The target is the chemotaxis protein CheW from a candidate division NC10 bacterium.

Target sequence: MSQTPGIASPVLAVLPETAPALRACLFALAGSRFAVDVRSAREVAVFDEITAMPRAPRHLVGVANLRGTVLPITDIRALLGLPEARSARSARTLVLRDGALVAAVVVDTVLGLEPFDEIEPADSPVAARVRCPRQFVAGWIAWAGEMLPLLDVPRVLAALRPTTRADEPAQGGPA

Starting minibinder sequence: MSLKEFEKISKKKVSKEDIKTFNKFFKQYAEVREEFDIADSEDDDFTLDHVKNLLRQFKKFKKSQ

A model of the two together, with the target as the first chain:
């Protein structure tokens, strides 16, 4: 019966990771601060003209060209429970990606790139003190004396898209 | 948006040398529309103002090529 007690030998003491647990891009939006894993952030892009799309959902500001790629320009304020922004024709954005999902997300400013060794769980009691919809929180990080939500980029990017239309037939309603 | 629809609404002709770039631009535009499930409405969604805005974006796209 091999029971490893809760005591680790000094030889098994964990060597420090060669990389931090998280590298995050920090940004400000509507008076609040947020973080995303840098692996989900491609670049900061500034657009001087965004082309609105007729019949677009409210969170889709429009499209703009980034070096030969037409990107969706998106406003996540409502998704995060933040105050509405005034309409803008130009924007500073953080381009986020999760696999094939890409969107330029409007931000007020980018605060920097920082390494973090510790990430609080999304369900930490600290969550009660910070206003951010829990479905979009992957964890919490301490920065400059406050706790910031680390956004779940896959869930944010997915929520910008319509829900799957499981109840709608693909095409069947002829005539 | 097809080349024919664009030329009809804008009253502008896309040059022969620009057709490939035009198709590339509008394919990507259509992909964003599809990604966000924006209904593919008939010509009512393509007002002259919208087409003028698309033309400006297309010119920027072309310069990026």
């Amino acid at each position: 019966m091999s029971q490893t007690p809760g005591i680790a030998s000094p030889v098994l003491a964990v060597l420090p990771e060669t990389a931090p647990a998280l590298r995050a891009c920090l940004f400000a939006l509507a008076g609040s601060r947020f973080a995303v894993d840098v692996r989900s952030a491609r670049e900061v892009a500034v657009f001087d003209e965004i082309t609105a799309m007729p019949r677009a959902p409210r969170h889709l500001v429009g499209v703009a060209n980034l070096r030969g790629t037409v990107l969706p320009i998106t406003d996540i304020r409502a998704l995060l429970g933040l105050p509405e922004a005034r309409s803008a024709r130009s924007a500073r954005t953080l381009v986020l990606r999760d696999g094939a999902l890409v969107a330029a997300v409007v931000v007020d400013t980018v605060l920097g790139l920082e390494p973090f060794d510790e990430i609080e769980p999304a369900d930490s009691p600290v969550a009660a003190r910070v206003r951010c919809p829990r479905q979009f929180v992957a964890g919490w990080i301490a920065w400059a004396g406050e706790m910031l939500p680390l956004l779940d980029v896959p869930r944010v990017l997915a929520a910008l898209r319509p829900t799957t239309r499981a109840d709608e037939p693909a095409q069947g309603g002829p005539a | 948006m097809s080349l024919k629809e664009f030329e009809k609404i804008s009253k502008k002709k896309v040059s022969k040398e620009d057709i490939k770039t035009f198709n590339k631009f509008f394919k990507q535009y259509a992909e964003v529309r599809e990604e966000f499930d924006i209904a593919d409405s008939e010509d009512d969604d393509f007002t002259l103002d919208h087409v003028k805005n698309l033309l400006r974006q297309f010119k920027k796209f072309k310069k990026s090529q």

Every structure and binding effect described here is predicted by computation, not measured.

## Mutant 1

Problem: Binder Phe36, in helix 2, packs against target Pro57, His59, Leu60, Pro72, Thr74 and Leu160. In helix 3, His50 and Ser64 hydrogen-bond to target Ala52 and Asn65, respectively, and Lys60 pairs with target Asp48 and Glu49. What do Phe36→Tyr, His50→Asn, Lys60→Leu and Ser64→Asp do?

Solution: The mutant is predicted to bind more tightly and becomes the incumbent. Tyr36 keeps much of the packing, and Asn50 touches target Pro54. Leu60 trades salt bridges for packing on target Glu49 and a backbone hydrogen bond to Asn65. Asp64 adds a hydrogen bond to the backbone of target Arg67. The new bonds may help, but no mutation can be credited alone.

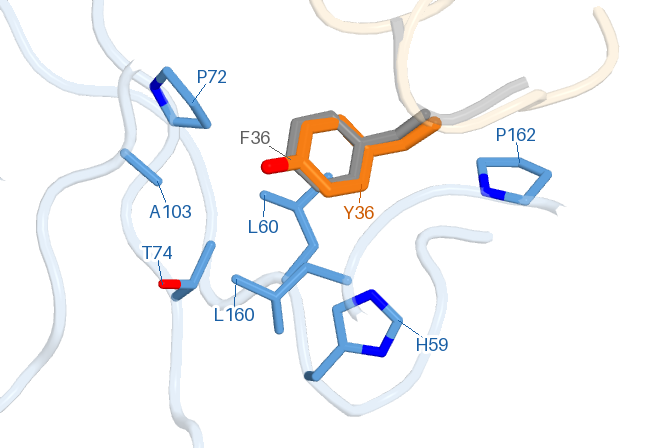
Phe36→Tyr beside target His59, Leu60, Pro72 and Leu160, with the old side chain gray, the new one orange and the target blue. Throughout, dashed lines are the polar contacts of just the one model drawn; the description keeps to bonds found in a majority of the models.

## Mutant 2

Problem: Binder loop residue Ile38 contacts target Met53 and Arg55 through Pro57, and Ser41 touches target Arg55. Leu54 grazes target Thr51, while Phe61 covers target Asn65, Gly68 and Val70. How do Ile38→Tyr, Ser41→Trp, Leu54→Asn and Phe61→Gln fare?

Solution: Predicted affinity falls sharply, and no reliable pose emerges. Two bulky rings may crowd the loop, while glutamine gives up aromatic packing.

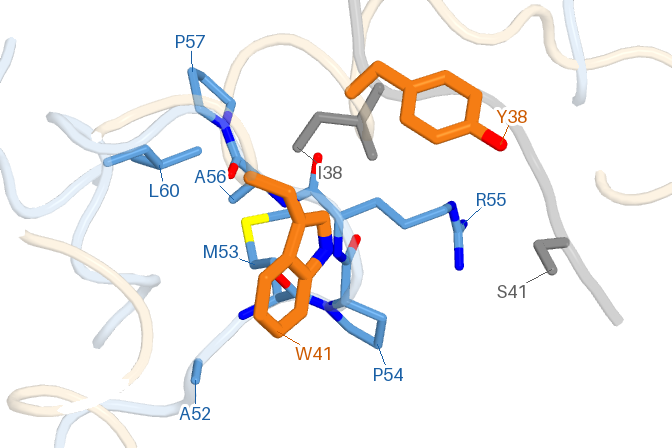
Ile38→Tyr and Ser41→Trp overlaid on the incumbent's pose, near target Met53 through Pro57.

## Mutant 3

Problem: Binder loop residue Asp40 has no lasting target contact, and terminal Gln65 only brushes target Gly68. Do Asp40→Ala and Gln65→Asp matter?

Solution: The pair is computed to be strongly unfavorable. Neither new residue holds a contact, though binder Gln28 gains a hydrogen bond to target Gly68. The contacts do not explain the loss.

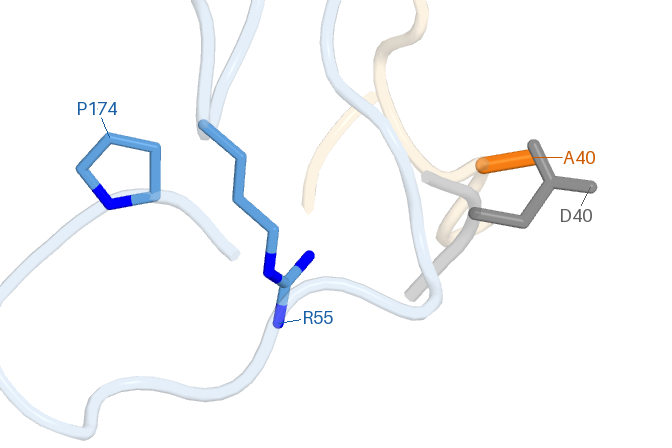
Asp40→Ala, with target Arg55 and Pro174.

## Mutant 4

Problem: Binder Tyr36 rests on target His59, Leu60, Pro72 and Leu160, and Asp64 hydrogen-bonds to target Asn65 and Arg67. What follows from Tyr36→Leu and Asp64→Met?

Solution: This mutant ranks far worse, with its placement uncertain. Leucine may cover the patch less well than a ring, and methionine cannot replace aspartate's hydrogen bonds.

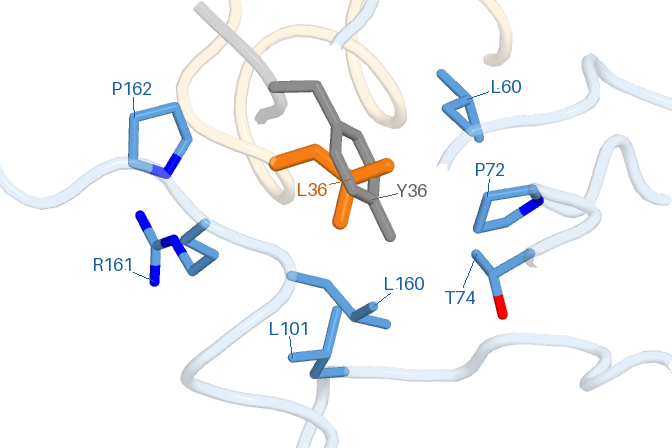
Tyr36→Leu among target Leu60, Pro72, Thr74 and Leu160.

## Mutant 5

Problem: Binder Val32 contacts target Met53, Val63 and Pro72, Asp37 pairs with target Arg165, and Ile38 lies against target Met53 through Pro57. Gln57 hydrogen-bonds to target Thr51 and the backbones of Glu49 and Asn65. What happens with Val32→Ile, Asp37→Met, Ile38→Pro and Gln57→Glu?

Solution: The mutant comes out far behind in the prediction, and its pose shifts. Ile32 additionally reaches target Val70 and Leu71, and Met37 moves to target Arg55 and Ala56. However, Pro38 leaves its patch and Glu57 loses the hydrogen bonds, which probably outweighs the added packing.

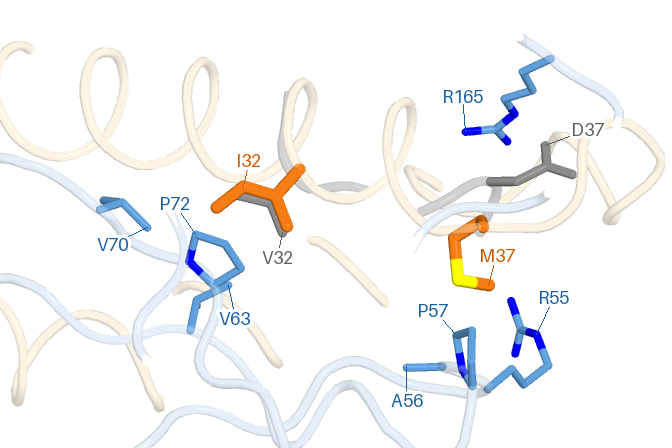
Val32→Ile and Asp37→Met, with target Arg55, Val63, Val70, Pro72 and Arg165.

## Mutant 6

Problem: Binder Tyr36 covers the patch around target Leu60, and Gln57 bonds to target Glu49, Thr51 and Asn65. What is the effect of Tyr36→Met and Gln57→Glu?

Solution: Binding is predicted to be much weaker, with no dependable pose. Methionine lacks the flat ring, and glutamate cannot donate hydrogen bonds to backbone carbonyls. Either could be responsible.

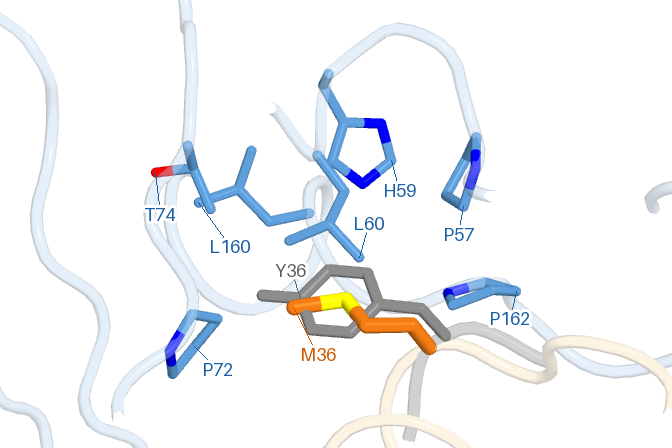
Tyr36→Met near target His59, Leu60, Pro72 and Leu160.

## Mutant 7

Problem: In binder helix 3, Asn50 touches target Pro54, Arg56 and Leu60 contact target Glu49, and Phe61 reaches target Val70. How do Asn50→Thr, Arg56→Ala, Leu60→Ser and Phe61→Met compare?

Solution: They rank far worse. Ser60 hydrogen-bonds to target Asn65, but Thr50 scarcely reaches target Pro54, Ala56 loses the salt bridge, and Met61 misses target Val70. These losses plausibly add up.

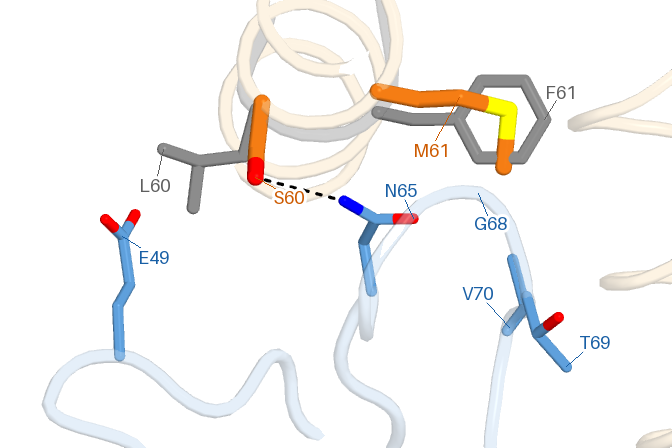
Phe61→Met and Leu60→Ser beside target Glu49, Asn65, Gly68 and Val70.

## Mutant 8

Problem: Binder Ile38 spans target Met53, Arg55, Ala56 and Pro57, while Leu60 packs on target Glu49. What comes of Ile38→Val and Leu60→Glu?

Solution: Predicted affinity drops steeply despite some new contacts elsewhere. Val38 keeps only target Arg55 and Ala56, and Glu60 just grazes target Asn65. Valine may be too short, and glutamate may be repelled by target Glu49.

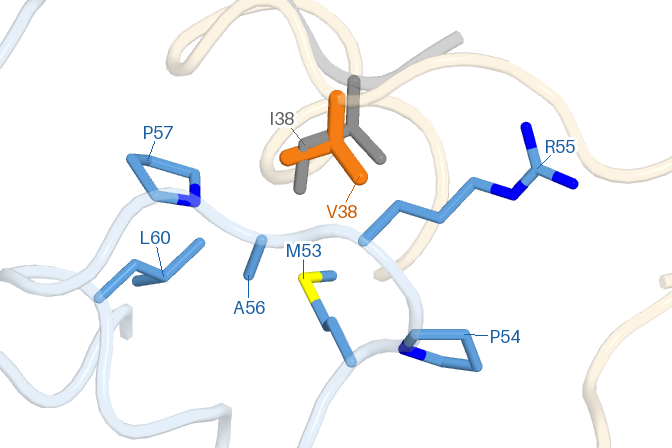
Ile38→Val against target Met53, Arg55, Ala56 and Pro57.

## Mutant 9

Problem: Binder Tyr29, in helix 2, packs on target Met53 and Val63, whereas Asp40 has no steady partner. What do Tyr29→Asp and Asp40→Asn change?

Solution: They are computed to be highly unfavorable, leaving the pose unresolved. A charge against hydrophobic side chains is the likelier cause, although it is not tested alone.

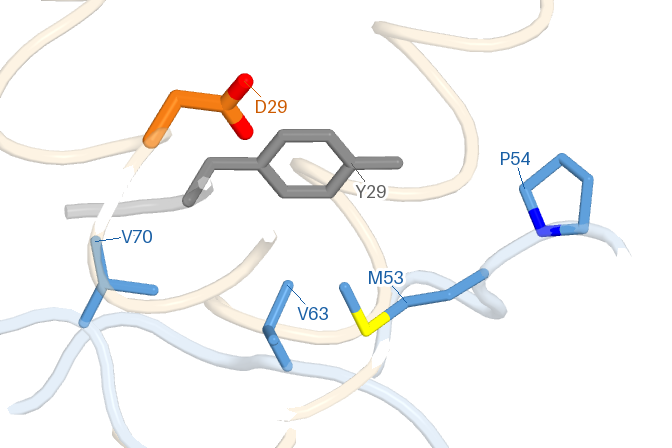
Tyr29→Asp superimposed on the incumbent's pose, near target Met53 and Val63.

## Mutant 10

Problem: Binder Arg33 and Ile38 both touch target Met53, and Asn53 and Leu54 skim target Thr51. Where do Arg33→Met, Ile38→Leu, Asn53→Ser and Leu54→Glu leave the design?

Solution: It falls far behind in the prediction and has no trustworthy pose. Leucine's different branching may fit the loop poorly, but the cause cannot be separated out.

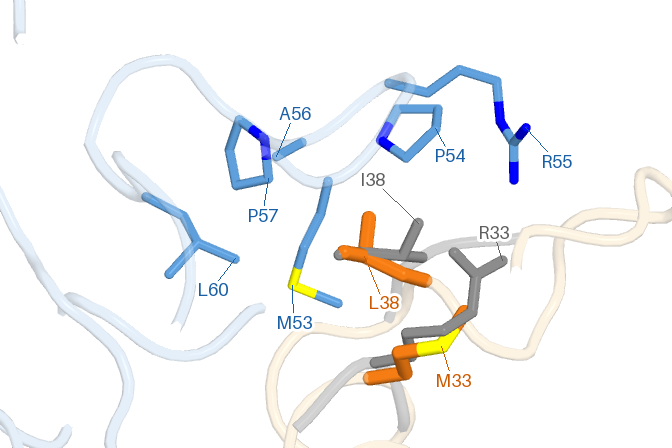
Ile38→Leu and Arg33→Met around target Met53, Arg55 and Pro57.

## Mutant 11

Problem: Neither binder Lys13, in helix 1, nor Asp40, in the loop, contacts the target steadily. Do Lys13→Leu and Asp40→Thr matter?

Solution: Predicted affinity rises, making this the incumbent. Neither new residue holds a target contact. Binder Asp45 now packs on target Arg55 and binder Phe46 on target Pro54, while binder Asp44 loses its salt bridge to Arg55. The loop may settle differently, but removing the charge at 40 is no sufficient explanation, since mutants 3 and 9 also remove it.

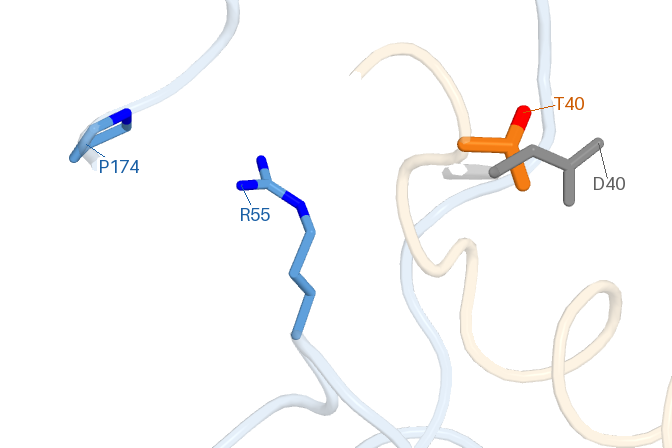
Asp40→Thr, with target Arg55 and Pro174.

## Mutant 12

Problem: Binder Gln28 packs on target Val70 and hydrogen-bonds to its backbone, and Arg33 touches target Met53. How do Gln28→Tyr and Arg33→Gln fare?

Solution: Predicted affinity is essentially unchanged, so the incumbent stays. Tyr28 packs on target Thr69 and Val70, perhaps offsetting the lost hydrogen bond, and Gln33 still touches target Met53.

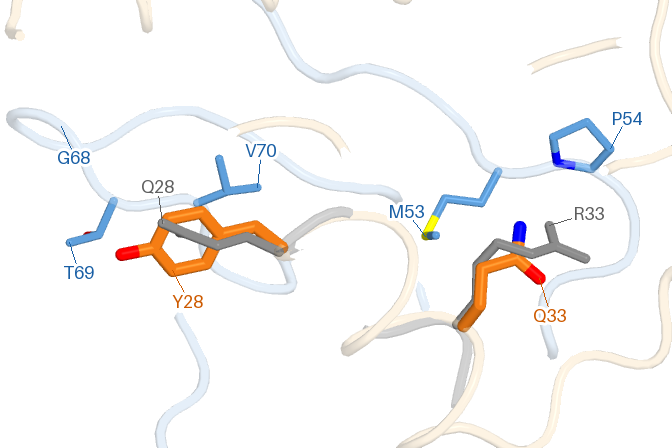
Gln28→Tyr and Arg33→Gln near target Met53, Thr69 and Val70.

## Mutant 13

Problem: Binder Tyr29 and Phe61 pack on target Val63 and Val70, respectively. Glu35 pairs with target Arg161, and Glu42 has no steady partner. What results from Tyr29→Leu, Glu35→Pro, Glu42→Ile and Phe61→Met?

Solution: The mutant is predicted to bind far more weakly and cannot be placed reliably. Two rings and an acid are gone, and proline may distort helix 2.

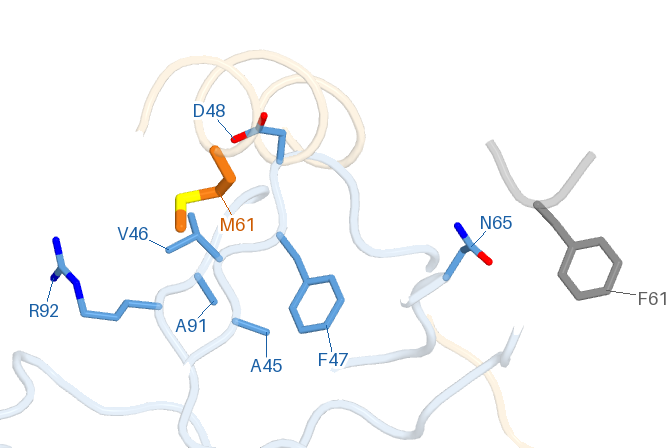
Phe61→Met overlaid on the incumbent's pose, with target Phe47, Asp48 and Asn65.

## Mutant 14

Problem: Binder Gln28 bonds to target Val70, Glu35 pairs with target Arg161, Leu54 brushes target Thr51, and Gln57 bonds to target Glu49, Thr51 and Asn65. What about Gln28→Met, Glu35→Asn, Leu54→Glu and Gln57→Asn?

Solution: The combination ranks much worse, with no settled pose. Asn57 may be too short to bridge glutamine's partners, and Asn35 cannot form a salt bridge.

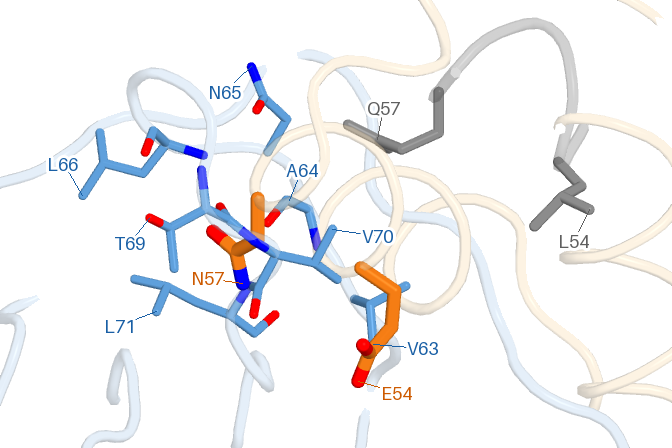
Gln57→Asn and Leu54→Glu placed on the incumbent's pose, near target Val63, Ala64 and Asn65.

## Mutant 15

Problem: Binder Phe25 touches target Val70, Tyr36 reaches from target Leu60 to Arg161, and Phe46 rests on target Pro54. Ala39 has no lasting contact. What do Phe25→His, Tyr36→Arg, Ala39→Gly and Phe46→His do?

Solution: Predicted affinity falls a long way, and the pose is uncertain. Three packing rings become more polar, and Arg36 would put a positive charge near target Arg161.

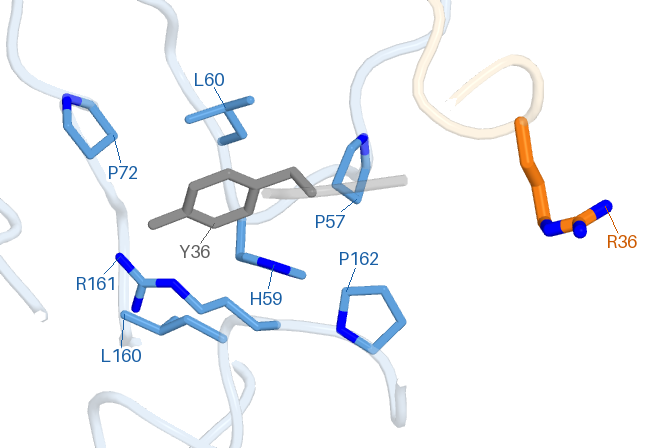
Tyr36→Arg superimposed on the incumbent's pose, among target Leu60, Pro72, Leu160 and Arg161.

## Mutant 16

Problem: Binder Phe25, Ile38 and Phe46 pack on target Val70, Met53 and Pro54, respectively, and Gln57 bonds to target Glu49, Thr51 and Asn65. How do Phe25→Leu, Ile38→Val, Phe46→His and Gln57→Glu compare?

Solution: The set is computed to be very unfavorable and yields no convincing pose. Reduced packing and the missing amide at 57 could both contribute.

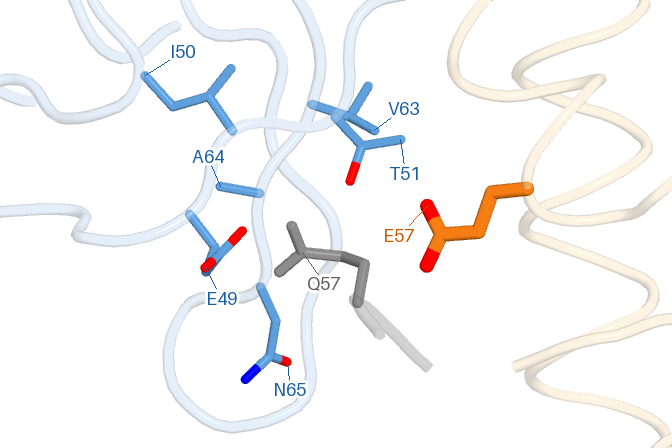
Gln57→Glu overlaid on the incumbent's pose, beside target Glu49, Thr51 and Asn65.

## Mutant 17

Problem: Binder Glu35 and Asp45 pair with target Arg161 and Arg55, respectively, Asp64 bonds to target Asn65 and Arg67, and Glu42 has no steady partner. What follows from Glu35→Pro, Glu42→Arg, Asp45→Leu and Asp64→Ser?

Solution: The mutant comes out far behind in the prediction, without a reliable pose. Losing acids beside target arginines probably hurts, as may proline in the helix.

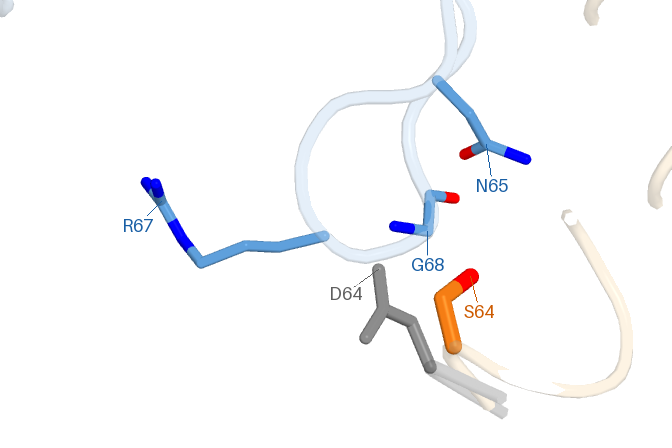
Asp64→Ser beside target Asn65, Arg67 and Gly68.

## What the predictions favor

The best design is mutant 11, which ranks better than the start and has a confidently predicted interface. It carries Lys13→Leu, Phe36→Tyr, Asp40→Thr, His50→Asn, Lys60→Leu and Ser64→Asp.

Final sequence: MSLKEFEKISKKLVSKEDIKTFNKFFKQYAEVREEYDIATSEDDDFTLDNVKNLLRQFKLFKKDQ

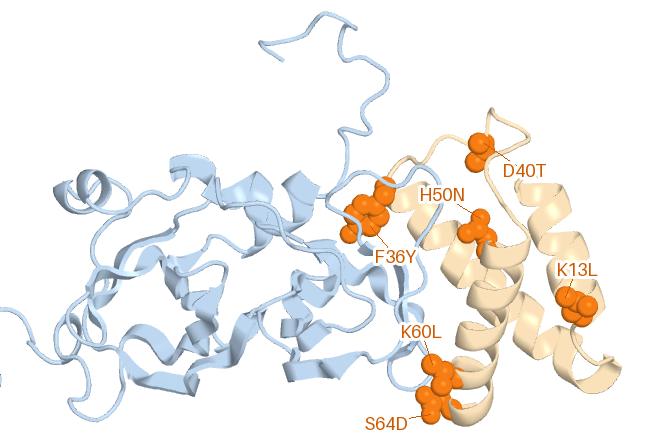
The final complex, with the target pale blue, the binder pale orange and side chains that differ from the start as orange spheres.

Because mutations always come in groups, individual preferences are inferences. The predictions favor a hydrophobic binder face: an aromatic ring at 36 against target Leu60, Pro72 and Leu160, Tyr29 and Val32 over target Met53 and Val63, and Phe25 and Phe61 on target Val70. In the binder loop, Ile38 and Phe46 cover target Met53 through Ala56.

Around this face, the predictions favor binder Gln57, whose amide bridges target Glu49, Thr51 and Asn65, with Leu60 and Asp64 also bonding to Asn65. Binder Glu35, Asp45 and Arg56 supply opposite charges to target Arg161, Arg55 and Glu49, respectively. Binder positions 28 and 33 appear more tolerant.

The predictions argue against replacing the packing rings with smaller or charged side chains, reshaping Ile38, putting acids at 57 or 60, or placing proline in helix 2. Even binder positions with little or no target contact need checking, since mutating them can move predicted affinity either way.